The target was a lipoyl-binding domain-containing protein from an unclassified Desulfotomaculum.

Target sequence: MPEKIVTAPLPGLVKKILVSVGQNITDKLPVLIIEAMKMENMIYGRAKGIVKEIYVKEGQKVRAGDKLITIIAAD

Starting nanobody, numbered sequentially rather than by an antibody scheme: QVQLQESGGGLVQAGGSLRLSCTTSGFTFSENLYSWFRQAPGEEREFVGAIIIFVGYIDYADSVKGRFTISRDNAKNTFYLQMNSLKTEDTAVYYCARGSPFGFLQSADVWGQGTQVTVSS

A model of the two together, with the target as the first chain:
């Protein structure tokens, strides 16, 4: 199964991590929220599968392109 | 066909409480986020708060934090706005909405018809 890397699409603050390592996710649910300019951006894995690793913590600042999570994709 | 229907609006005195309900249909309830907005006459529609149903994450506009509470009942495909310590400036038409997928928490793509809330002094 391919690994999919979810990266930050924009700089901001990691406001909430909505998933845990080992959790089954779908492509319809957000995995993380990045706050930028008073807006809460919902970040999606865009894959069905299992969360392999989370590289960030709530309260952490990120830049565009920073790695957020990896997913073992089933689809 | 109606996909979001507000209820529970009405007239209430300042300091009072009111609970709004939004019954949804035609969606997979748990896969969505839902929100409340309000609009006073002559003003733009204002974000009040939102909930991501599956994970239970909730956020509020600063103007209502501590006074308003969002909750849900997954069995009834319904989410709620409990409004406490109401002020005359809370007078508005309140809309429930489904949030835009892949967007900001404060965005919406499907709207209810609205329910009037009037707070008298």
């Amino acid at each position: 199964m391919p690994e999919k890397i979810v990266t930050a699409p924009l700089p901001g603050l990691v406001k909430k991590i909505l998933v845990s390592v080992g959790q089954n996710i779908t492509d319809k649910l957000p995995v993380l929220i990045i706050e930028a300019m008073k807006m809460e951006n919902m970040i999606y894995g865009r894959a069905k599968g299992i969360v392999k690793e989370i590289y960030v913590k709530e309260g952490q600042k990120v830049r565009a392109g920073d790695k957020l999570i990896t997913i073992i994709a089933a689809d | 066909q109606v996909q979001l229907q507000e209820s529970g609006g009405g007239l209430v005195q300042a300091g009072g409480s009111l609970r709004l309900s939004c019954t949804t249909s035609g969606f997979t309830f748990s896969e969505n986020l839902y929100s409340w907005f309000r609009q006073a006459p002559g003003e733009e529609r204002e974000f009040v708060g939102a909930i991501i149903i599956f994970v239970g994450y909730i956020d509020y506009a600063d103007s209502v934090k501590g006074r308003f509470t969002i909750s849900r009942d997954n069995a009834k495909n319904t989410f709620y706005l409990q409004m406490n310590s109401l002020k005359t400036e809370d007078t508005a038409v309140y809309y429930c909405a489904r949030g835009s997928p892949f967007g900001f928490l404060q965005s919406a793509d499907v709207w209810g018809q609205g329910t009037q809330v009037t707070v008298s002094s």

All structures and binding outcomes described here were predicted by computation, and none was measured.

## Trial 1: V55->L and F102->Y

The predicted outcome for V55->L with F102->Y, against the starting design as baseline, was a loss. In the binder's CDR2, V55 had rested on target L18, while F102 in CDR3 had lain against target Y44 and hydrogen-bonded to it through the backbone. The variant could not be placed reliably on the target, and neither substitution could be blamed alone. Both were dropped.

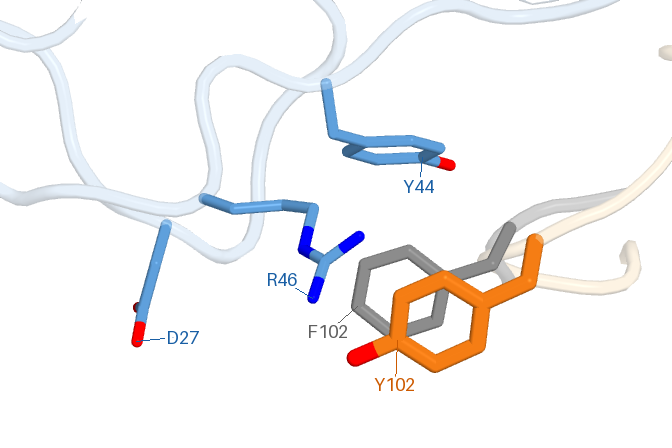
F102->Y is shown with the old side chain in gray, the new one in orange, and target D27, Y44 and R46 in blue. Each close-up shows one of several predicted models, with close polar atoms joined by dashes; the discussion ignores those that don't recur across predictions.

## Trial 2: F102->W

F102->W made predicted binding weaker and was discarded. Tryptophan kept the aromatic character of the residue facing target Y44, but no dependable complex emerged. Its larger ring system may have fitted poorly there.

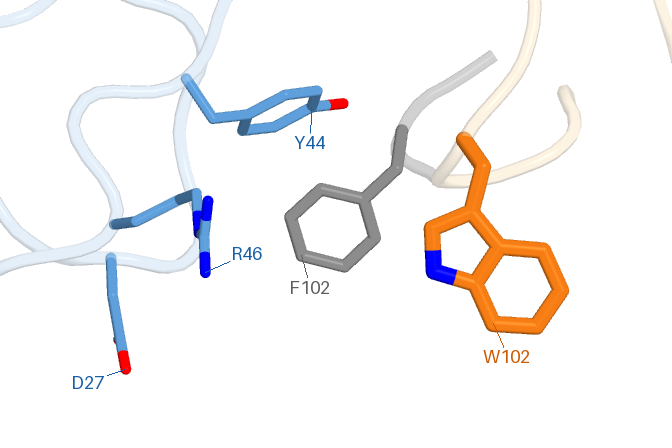
F102->W is shown beside target D27, Y44 and R46.

## Trial 3: Q106->Y

With Q106->Y in CDR3, modelled binding weakened, so glutamine stayed. Q106 had hydrogen-bonded to both the backbone and the side chain of target E40. The variant's placement was uncertain, but a rigid phenol probably could not reproduce the two bonds of a flexible amide.

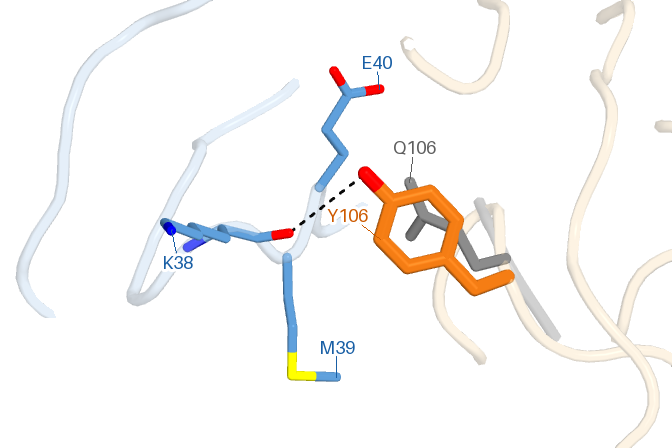
Q106->Y is shown with target K38, M39 and E40.

## Trial 4: F102->I

Relative to the baseline, the computed result for F102->I was a loss, and it was set aside. The ring that had met target Y44 was gone, and no clear binding arrangement remained. Hydrophobicity alone was apparently not enough at this position.

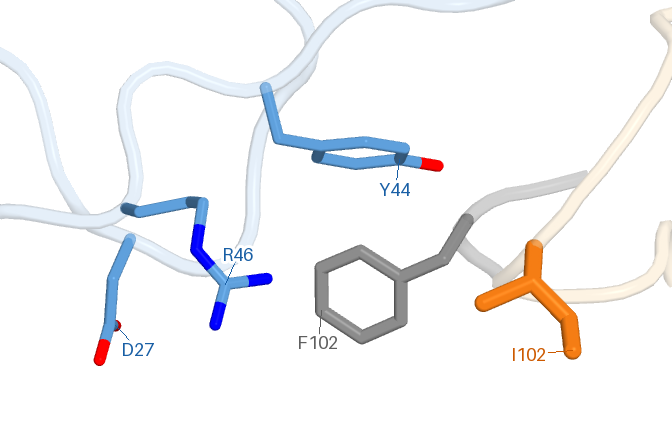
F102->I is shown near target D27, Y44 and R46.

## Trial 5: F54->M and F102->R

Together, F54->M and F102->R made predicted binding much stronger, and both entered the baseline. In CDR2, M54 took over the contact with target L29. R102 still lay against target Y44, despite the nearby positive charge of target R46. Elsewhere, binder I52 gained packing with target M42, and binder Q106 with target M39. Flexible side chains may have let the loops settle more closely than the rings had, though the two contributions could not be separated.

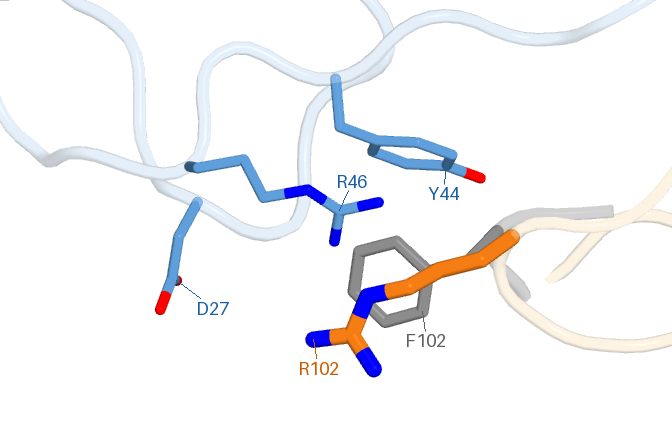
F102->R is shown with target D27, Y44 and R46.

## Trial 6: V55->G and R102->D

With V55->G and R102->D, expected binding weakened sharply, and neither was kept. V55 had covered target L18 and L29, and R102 had reached along target Y44. The variant had no trustworthy placement. Aspartate might seem a natural partner for target R46, but lost packing at either or both positions probably outweighed any attraction.

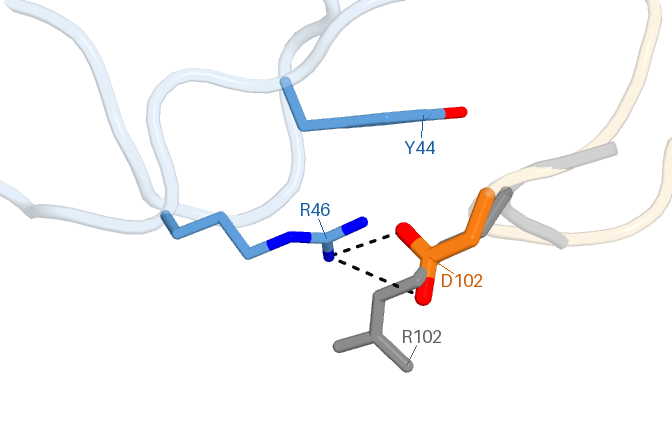
R102->D is shown beside target Y44 and R46.

## Trial 7: G103->I

For G103->I in CDR3, the predicted outcome against the baseline was a loss, so glycine remained. G103 had only grazed target E40 and M42, whereas I103 formed a backbone-to-backbone hydrogen bond with M42. These contacts did not explain the result.

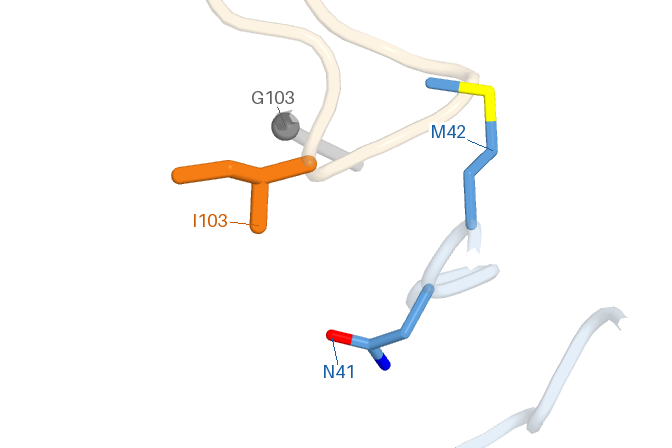
G103->I is shown with target N41 and M42.

## Trial 8: M54->D

M54->D made modelled binding weaker and was rejected. Aspartate still touched target L29, but binder E31 lost its salt bridge to target K28, and binder I52 and V55 lost their packing against target M42 and L18, respectively. A charge set against a hydrophobic leucine may have shifted the surrounding loops.

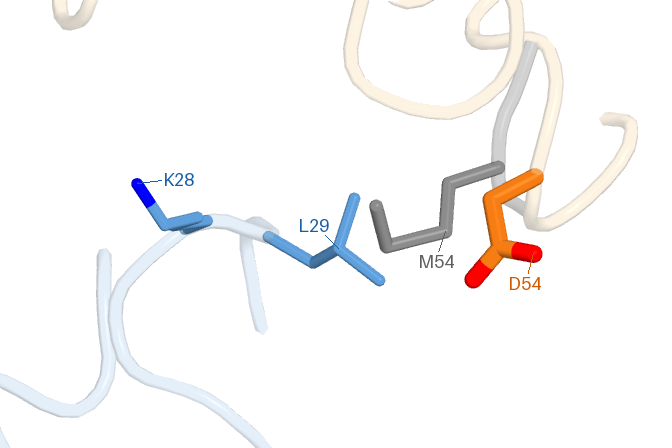
M54->D is shown near target K28 and L29.

## Trial 9: L105->A

With L105->A in CDR3, predicted binding fell steeply, and leucine was retained. L105 had both packed against target E40 and paired with its backbone. Alanine could in principle make the same hydrogen bond, yet no reliable complex formed, suggesting that the larger nonpolar side chain helped hold this segment in place.

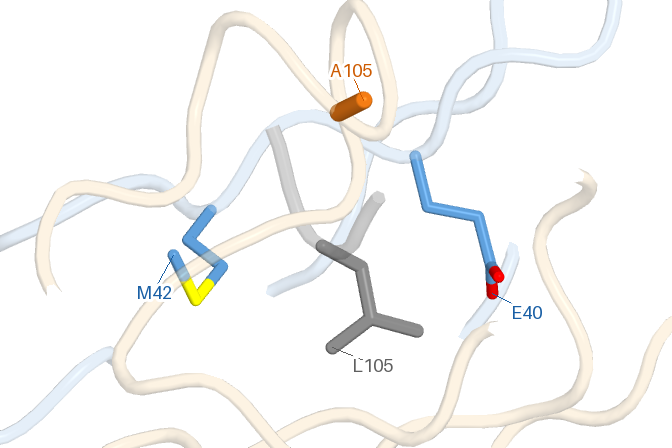
L105->A is overlaid on the earlier design's pose, with target E40 and M42.

## Trial 10: R102->K

Compared with the baseline, R102->K came out as a predicted loss, so arginine stayed. Lysine preserved the positive charge but gave up the packing against target Y44 and found no lasting partner. Arginine's flat guanidinium group, which can lie against an aromatic ring, probably offered something that charge alone did not.

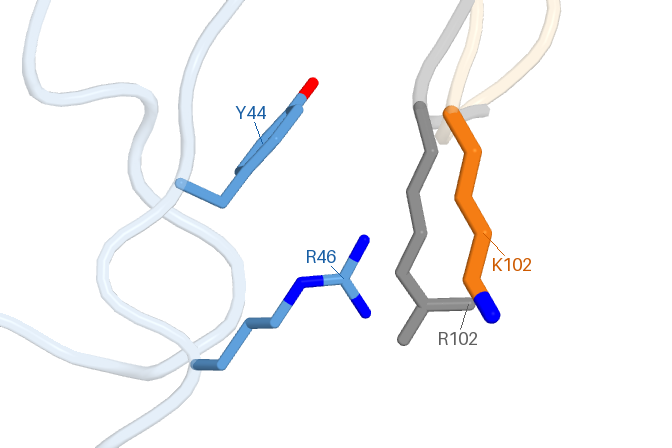
R102->K is shown with target Y44 and R46.

## Trial 11: Q106->L

Q106->L made computed binding far weaker and was discarded. Glutamine had supplied packing against target M39 as well as its hydrogen bonds to target E40. Leucine, similar in size but nonpolar, left the binder without a convincing placement. Together with the tyrosine result, this pointed to a need for the amide.

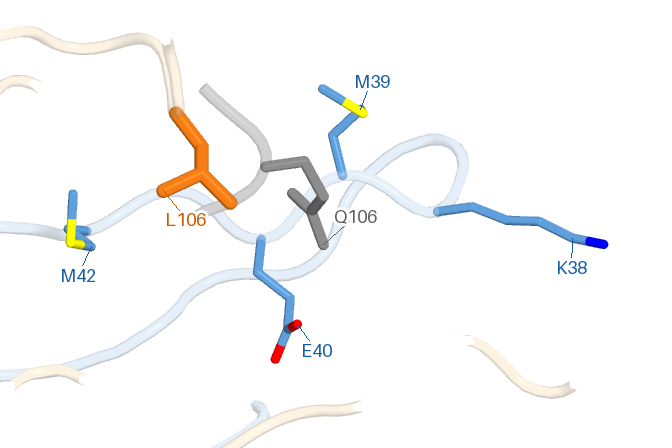
Q106->L is overlaid on the earlier design's pose, with target K38, M39, E40 and M42.

## Trial 12: F104->A

With F104->A in CDR3, predicted binding improved, and the substitution joined the baseline. Phenylalanine had contacted target M39 and N41. Alanine kept only M39, but the neighboring binder residue L105 gained packing against target M42. Removing the ring may have let the loop sit closer to this target strand.

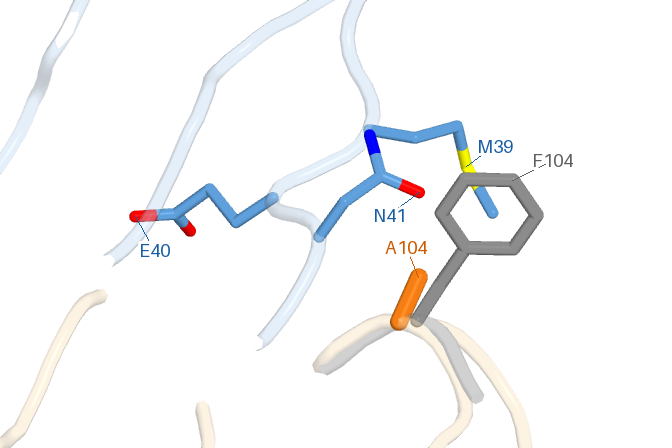
F104->A is shown beside target M39, E40 and N41.

## Trial 13: L33->A

The modelled outcome for L33->A in CDR1, against the updated baseline, was a gain, and it was carried forward. Leucine had only brushed target M42, whereas the smaller alanine packed against it. Binder A104 also reached target N41. Here too, less bulk seemed to allow a closer fit.

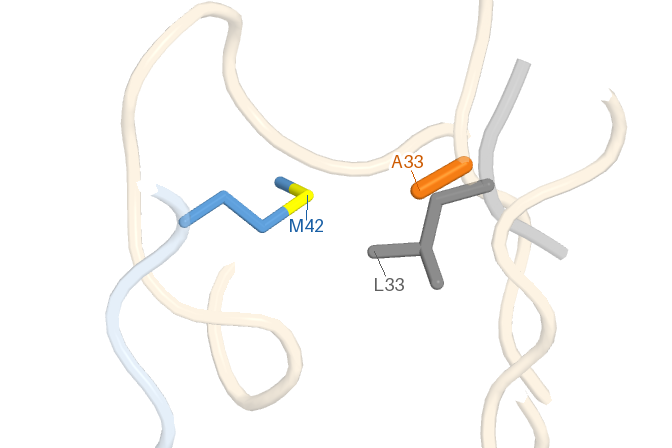
L33->A is shown with target M42.

## Trial 14: G99->V

G99->V in CDR3 made predicted binding stronger and was adopted. Glycine had made no consistent contact with the target, and valine met target M42 only lightly. So faint a contact hardly explained the gain, although valine may have steadied the loop by restricting its backbone.

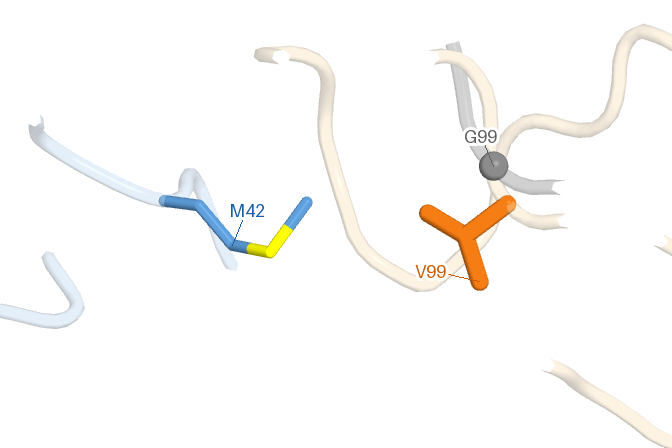
G99->V is shown near target M42.

## Trial 15: A104->S

With A104->S, expected binding held about steady, and the baseline kept alanine. Serine made the same contacts with target M39 and N41, and the salt bridge from binder E31 to target K28 appeared without a clear benefit. Small size seemed to matter more than polarity at position 104.

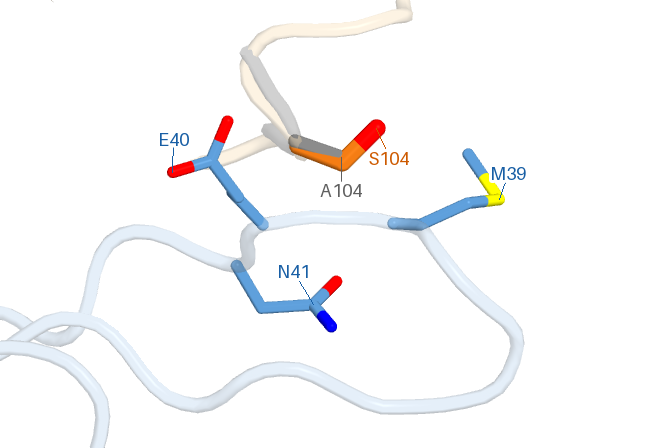
A104->S is shown with target M39, E40 and N41.

## Trial 16: L105->Q

Against the baseline, the predicted outcome for L105->Q was a large loss, and it was not kept. Leucine had paired with the backbone of target E40 and packed against both E40 and M42, whereas the glutamine variant could not be positioned with confidence. As with alanine, the likely cause was the loss of a substantial hydrophobic side chain.

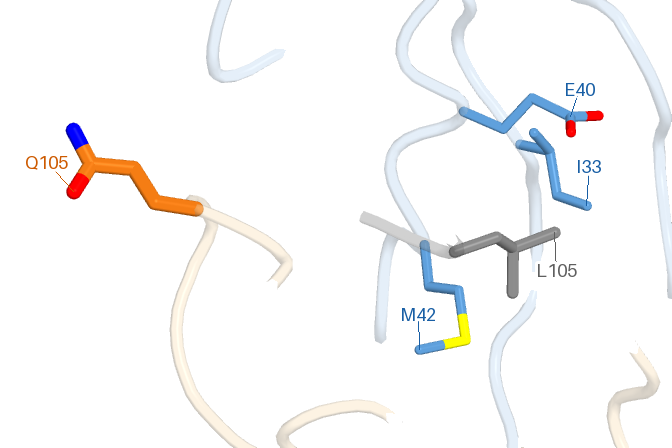
L105->Q is overlaid on the earlier design's pose, with target I33, E40 and M42.

## The best design and what the predictions favored

The highest-ranked design carried L33->A, F54->M, G99->V, F102->R and F104->A. It was predicted to bind far better than the start, and its interface was modelled with confidence.

Final sequence: QVQLQESGGGLVQAGGSLRLSCTTSGFTFSENAYSWFRQAPGEEREFVGAIIIMVGYIDYADSVKGRFTISRDNAKNTFYLQMNSLKTEDTAVYYCARVSPRGALQSADVWGQGTQVTVSS

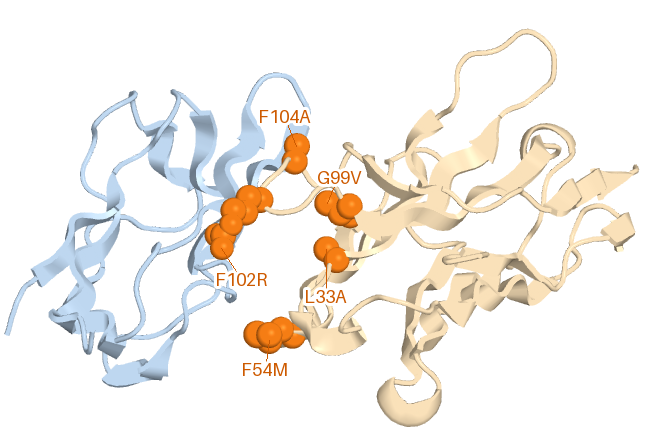
The whole final complex is shown with the target in pale blue, the binder in pale orange, and the side chains that differ from the start as orange spheres.

The predictions favored a CDR3 running along the target strand from M39 to M42, with binder G103 and L105 pairing with the backbones of target M42 and E40. They preferred glycine at 103, a hydrophobic leucine at 105, and glutamine at 106 for its hydrogen bonds to target E40. At 102 they favored arginine, which in the final design lay against target Y44 and hydrogen-bonded to the backbone of target D27. Small residues suited binder positions 33 (alanine) and 104 (alanine or serine), while valine did better than glycine at 99.

In CDR2, the favored design set nonpolar I52, M54 and V55 against the target patch formed by L18, L29, P30 and M42. Binder Y57 lay on target K16, L18 and I33 and hydrogen-bonded to E40, binder D59 formed a salt bridge with target K15, and binder E31 in CDR1 rested on target K28. Positions 31, 52, 57 and 59 were never varied, so their preferences remained untested.

The predictions argued against aspartate at 54, bulky residues at 33 and 104, and tryptophan, isoleucine or lysine at 102. Among single substitutions, they argued most strongly against making 105 small or polar and against replacing the amide at 106 with a nonpolar side chain.